Q: The target is the preprotein translocase subunit SecB from Pedobacter: MTQVQPKPVIPEKIFIQSINITNAQVNAVAGQTPESWDKIEYRVATKTQFAKDSNDCKIIISTEFRKKGEAEESVISANFTIEFDFIVTNLDDFRTVQNPDQSEENPIIIIQKDLGLALMSIVYSTARGIIMTRTAGTVLDGIILPVIDPESILE

The starting minibinder is: SKLSFEERAEKAAKKAVKKAKKAAKKRGKKASDATLDEMTKDAKEAILEAKEQYDSGSDYVVTAVHQFWGIFNPDDGRAEPYLYVNVQFQLLN

Folding the sequences together gives this model.
């Protein structure tokens, strides 16, 4: 039972410590053109991690783009993995620690939704720009991750 | 009877993908069975990896994994995600 209103996210307390592109691959077959591509399937996956005893947060975003086809499904593909390290200096305002088994070895950490949304918005928007730049001048030129409702990501 | 963590992870992944499939259908989108199976496998693997990280005493705790799929049409730049999978790890304990 809490007595406290949800705390507002304060952007000035969110620091991006590093952005590391750990995988960036574009694979293409000579002779193929964008006009031979009806649709490109894409997948976005994220993994959100928080430190147990500090203000450190990590979000890893992975994207995959594939030509949708029958016999040559992976003729053109791209994969990007980007790791974001954050410090949220007031992380304790958003973090609740639960220990349902009364074991301090494996606590459950719950993060208030508004912080998750803010961090995810930064990650997704930054990834959009990185991918656009890395695919420019390739057979995947013009790929831009769509604008999405951030509630749909964290639902 | 008592489910193993792997069995709980598979059950959670299947439930999340089934929910995503139902939501996509309401928007007039249909994912192939192959895509749904791939998402289920990926979600289960992510849950198992997070458990291993958690049990190994990592300084980090995985709190959530999200996935979504969509189609990008390069001719007009339109893209729409249609299949969202969200797994919250506190629900697995």
């Amino acid at each position: 039972m809490t007595q406290v209103q949800p705390k507002p996210v304060i952007p000035e307390k969110i620091f991006i410590q590093s952005i590391n592109i750990t995988n960036a691959q574009v694979n293409a077959v000579a002779g193929q053109t964008p006009e031979s591509w009806d649709k490109i399937e894409y997948r976005v996956a994220t993994k959100t991690q928080f430190a147990k005893d500090s203000n450190d947060c990590k979000i890893i975003i992975s994207t995959e783009f594939r030509k949708k086809g029958e016999a040559e499904e992976s003729v053109i593909s791209a994969n990007f993995t980007i790791e974001f390290d954050f410090i949220v200096t007031n992380l304790d305002d958003f973090r609740t620690v639960q220990n349902p088994d009364q074991s301090e070895e494996n606590p459950i950490i719950i993060i208030q939704k508004d912080l998750g949304l803010a961090l995810m918005s930064i990650v997704y928007s930054t990834a959009r720009g990185i991918i656009m730049t890395r695919t420019a001048g390739t057979v995947l030129d013009g790929i831009i991750l769509p604008v999405i409702d951030p509630e749909s990501i964290l639902e | 009877s008592k489910l193993s963590f792997e069995e709980r992870a598979e059950k959670a992944a299947k439930k999340a993908v089934k929910k995503a499939k139902k939501a996509a259908k309401k928007r007039g989108k249909k994912a192939s069975d192959a895509t749904l199976d791939e998402m289920t496998k990926d979600a289960k693997e992510a849950i198992l990896e997070a458990k291993e990280q958690y049990d190994s005493g990592s300084d980090y705790v995985v709190t959530a994994v999200h996935q979504f799929w969509g189609i990008f049409n390069p001719d007009d730049g339109r893209a729409e995600p249609y299949l969202y999978v969200n797994v919250q790890f506190q629900l697995l304990n």

Where do they meet?

A: The binder's first strand pairs with the SecB strand spanning I40 to F50. Its second strand lies near SecB's C-terminal end, and its second helix supplies salt bridges. All structures and effects on binding here are computed predictions, not measurements.

Q: True or false: editing the binder with F68M and G70K would favor binding.

A: False; predicted binding worsens. Both sit on the first strand. F68 touches SecB's Y42, V44, Y124, I148 and I153, whereas M68 reaches only V44. Both positions lose their backbone hydrogen bonds, suggesting disturbed strand pairing. The starting design stays.

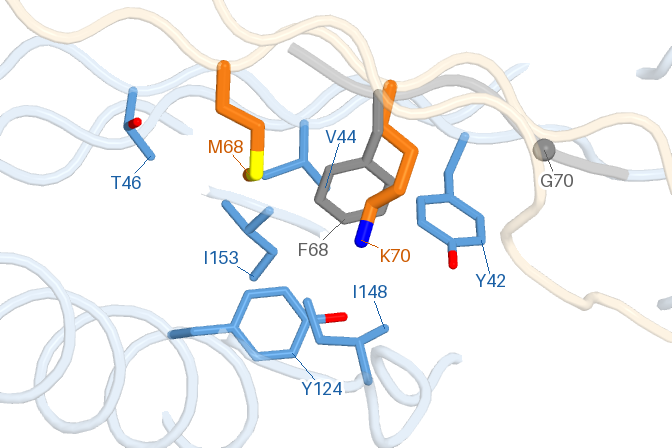
F68M and G70K near SecB's Y42, V44 and Y124, with the old binder overlaid on the new pose (old side chains gray, new orange, target blue). Here and below, any dashes link polar atoms that lie close in one sampled model; the discussion ignores those that don't recur across predictions.

Q: Are T63V and H66L likely to be harmful?

A: No, likely neutral, and neither is kept. Both preserve strand pairing. They give up side-chain hydrogen bonds to SecB's backbone, but nonpolar packing may compensate: V63 against the target's T48 and F50, L66 against its I153.

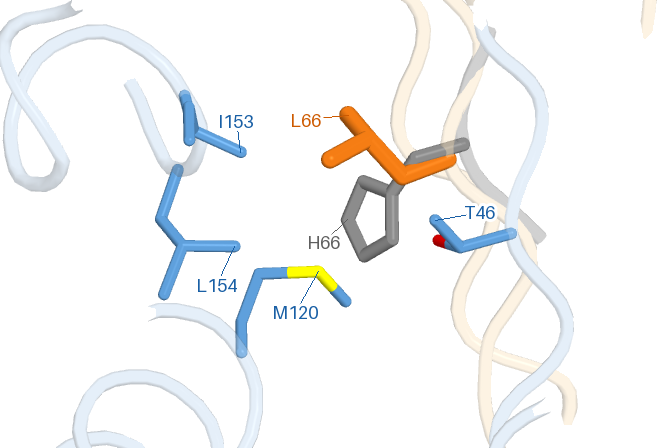
H66L beside SecB's T46, I153 and L154.

Q: What's the effect of Q67A with N86R?

A: Negative, strongly so in the prediction. Q67 rests on SecB's A45, and second-strand N86 hydrogen-bonds to the target's backbone at L154 and E155. The edited binder has no reliable placement, so the contacts cannot identify a culprit.

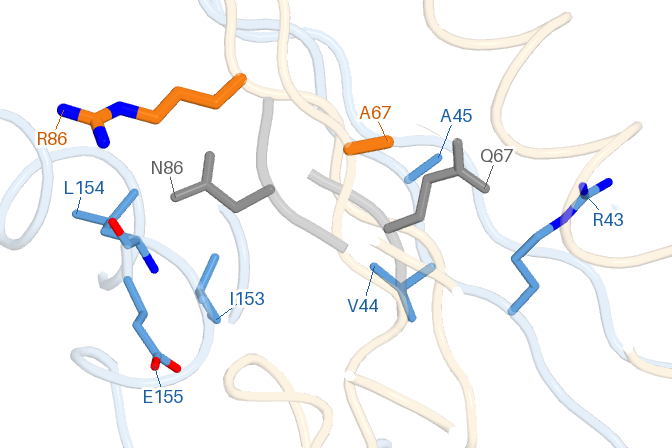
Q67A and N86R overlaid on the earlier pose, near SecB's A45, L154 and E155.

Q: Would V65K with Y84S be a step backward?

A: Yes, predicted binding worsens sharply, with no dependable pose. V65 only grazes SecB's T46 and K47, while Y84 lies against its S152. Adding positive charge near that lysine or removing the ring could be responsible.

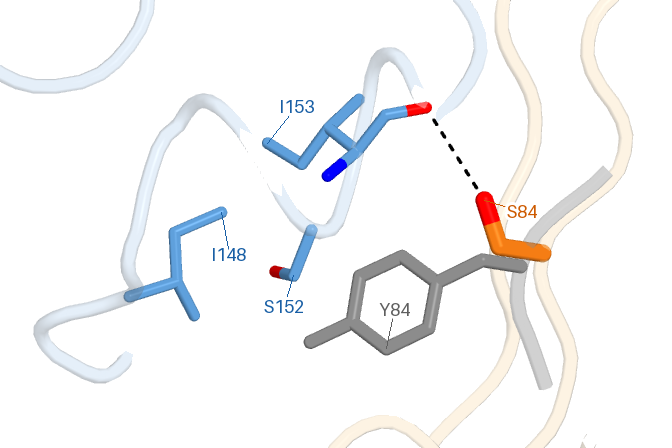
Y84S near SecB's I148, S152 and I153.

Q: True or false: Q67R with F68N would favor binding.

A: False; it is predicted to be far worse, again without a trustworthy pose. Small, polar asparagine probably suits the hydrophobic patch around SecB's V44 and Y124 poorly, though the arginine may contribute.

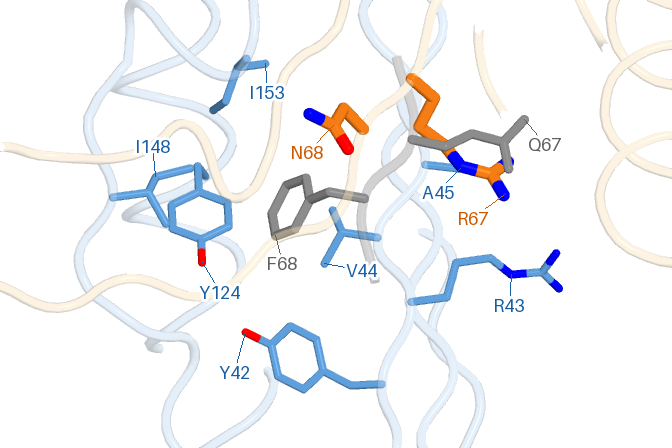
Q67R and F68N overlaid on the earlier pose, near SecB's R43, V44 and Y124.

Q: Is D55P likely to be harmful?

A: Yes, likely very harmful. D55 merely brushes SecB's N106, and P55 makes no lasting contact. Proline may distort the second helix and shift the following strand, where binder residues 60 to 62 all lose contacts.

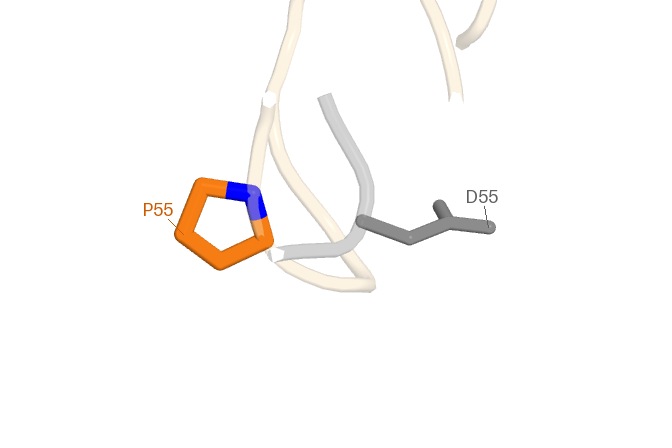
D55P, with the old binder overlaid on the new pose and no target residue close enough to draw.

Q: What's the effect of A64G with F68M?

A: Positive, by prediction; this becomes the best design so far. G64 keeps its backbone bond to SecB's T48. M68 now stays paired with the target's V44 and touches Y42, Y124 and I148. The contacts don't explain the gain, and neither edit can claim it alone. Methionine's fit here does cast suspicion on G70K in the earlier design.

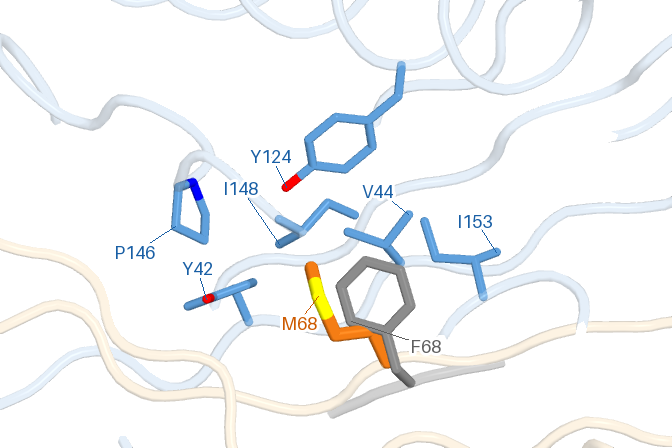
F68M among SecB's Y42, V44, Y124 and I148.

Q: Would N86I be a step backward from there?

A: Yes, a large predicted one. N86 now lies against SecB's I153 and E155, but isoleucine holds no stable contact, and binder H66 loses its hydrogen bond to I153. This chain end, with its exposed backbone, may prefer a compact polar neighbor.

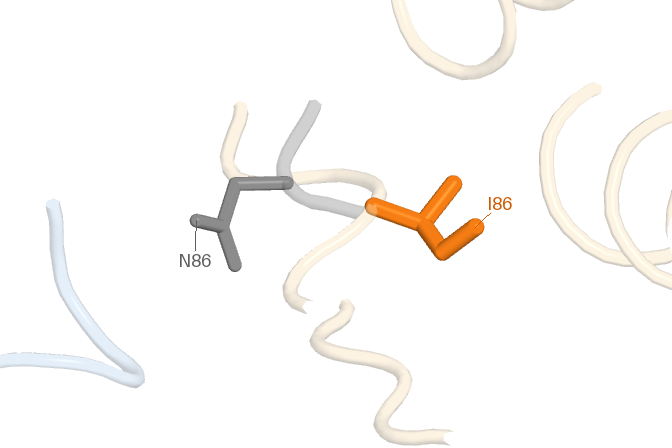
N86I, with the old binder overlaid on the new pose and no target residue within drawing range.

Q: True or false: Y60H with N86M would improve on the best design so far.

A: False; modelled binding is much weaker. Y60, opening the first strand, covers SecB's Q49, F50, A51, D56 and K58. The smaller histidine retains only A51 and D56, while M86 moves onto the target's L154. Either edit could be costly.

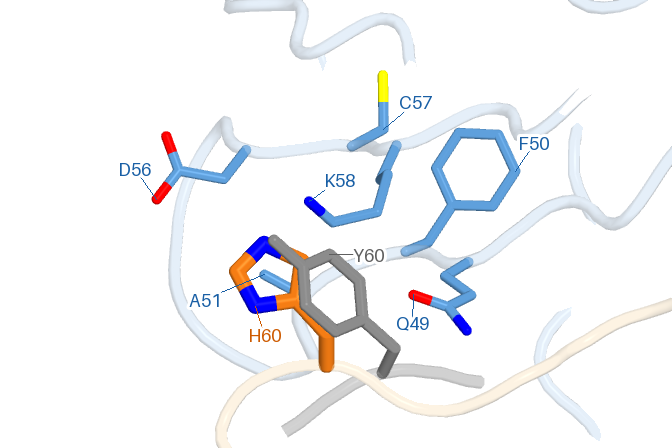
Y60H near SecB's Q49, A51, D56 and K58.

Q: Are E49W and V61F likely to be harmful?

A: No, likely neutral, so they are dropped. On the second helix, W49 trades a salt bridge with SecB's K47 for packing against it. F61 extends valine's reach to the target's F50, A51 and I111. Lost polar contacts may offset the extra packing.

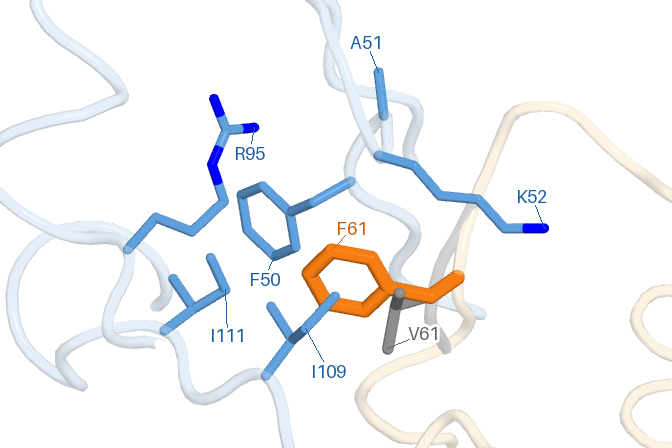
V61F beside SecB's F50, K52, I109 and I111.

Q: What's the effect of D59Y with Y60F?

A: Positive in the prediction, and both carry forward. In the loop before the first strand, D59 offers a backbone bond to SecB's K52. Y59 instead lies on the target's A51 and D56 and hydrogen-bonds to S54 and D56. F60 keeps tyrosine's contacts and adds SecB's C57. Neighboring rings plausibly cover this surface better, though their contributions aren't separable.

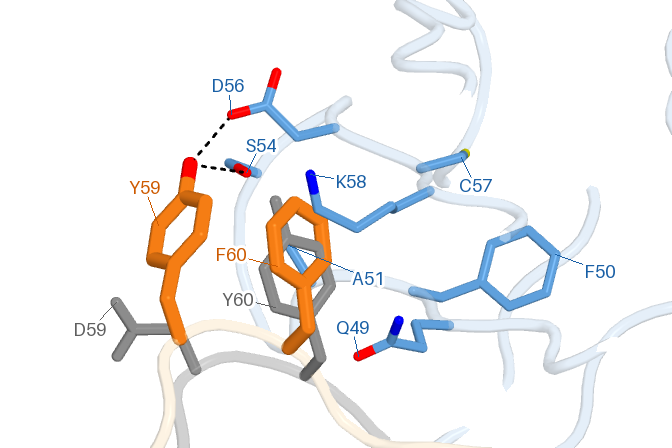
D59Y and Y60F beside SecB's A51, S54, D56 and C57.

Q: Would F60P with N86K be a step backward?

A: Yes, predicted binding falls steeply. P60 touches only SecB's A51, and binder Y59 loses its hydrogen bonds. K86 leaves the target's last residues to bond with the backbone of S152. Proline is a poor strand former, but either edit may be to blame.

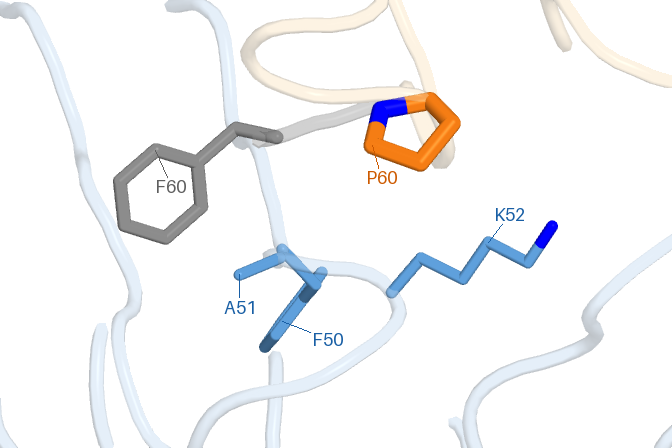
F60P near SecB's F50, A51 and K52, with the old binder overlaid on the new pose.

Q: True or false: T63I would favor binding.

A: False; predicted binding is about the same, and threonine stays. Isoleucine preserves pairing with SecB's T48 and adds packing on T48 and I111, but lacks the hydrogen-bonding hydroxyl. As with valine, the trade seems even.

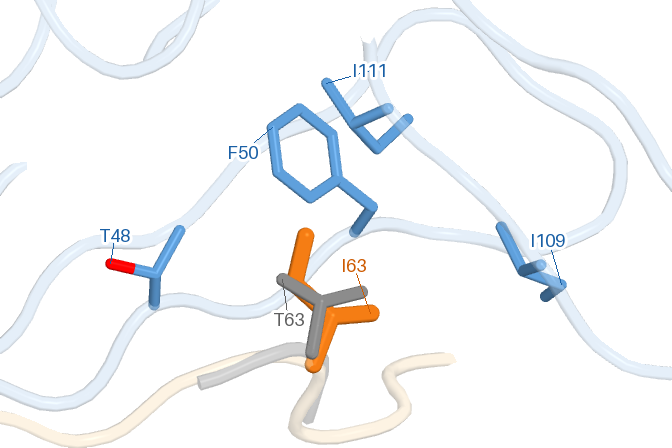
T63I among SecB's T48, F50, I109 and I111.

Q: Are F60W and D75E likely to be harmful?

A: No, likely neutral; neither is adopted. Tryptophan touches the same target residues as phenylalanine, so its bulk apparently adds little. In a binder loop, E75 just reaches SecB's W37, where D75 has no consistent contact.

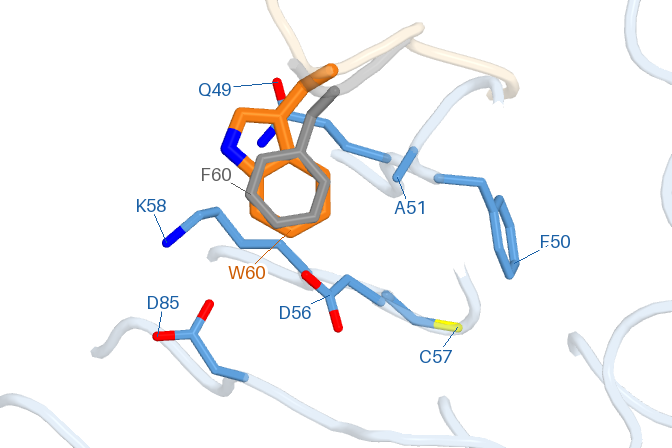
F60W against SecB's Q49, F50, D56 and K58.

Q: What's the effect of L92N?

A: Positive, as predicted, and it is kept. Near the binder's C-terminus, L92 only skims SecB's N106, whereas N92 settles against I108. A polar residue may suit this probably exposed edge, but no new hydrogen bond explains the gain.

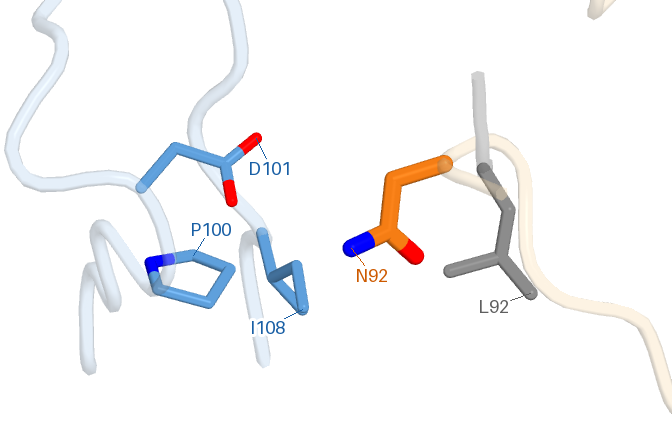
L92N near SecB's P100, D101 and I108.

Q: Which design comes out best overall?

A: The one carrying D59Y, Y60F, A64G, F68M and L92N. It is predicted to bind far better than the start, with a confidently modelled interface: SKLSFEERAEKAAKKAVKKAKKAAKKRGKKASDATLDEMTKDAKEAILEAKEQYDSGSYFVVTGVHQMWGIFNPDDGRAEPYLYVNVQFQLNN

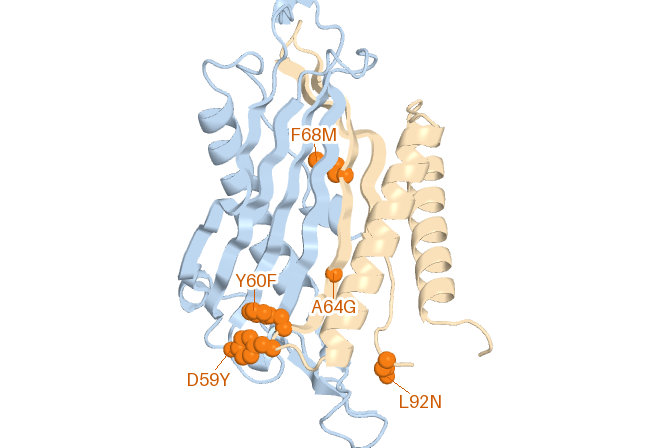
The final complex, with SecB pale blue, the binder pale orange and changed side chains as orange spheres.

Q: What does this target want from a binder?

A: The predictions favor unbroken pairing between binder residues 61 to 72 and SecB's strand, with glycine at 64 and 70 in the best design. They favor aromatic rings at binder positions 59 and 60, beside the target's A51 and D56, and methionine or phenylalanine at 68, against its V44 and Y124. Position 63 tolerates threonine, valine or isoleucine.

Asparagine is favored at 92 and at 86, where every design with a replacement fares far worse. The best design also retains Y84 and the salt bridges from E38 and D42 to SecB's R43.

The predictions argue against proline at 55 and, less certainly because those edits come in pairs, against small residues at 60, asparagine at 68 and new positive charges along the pairing strand.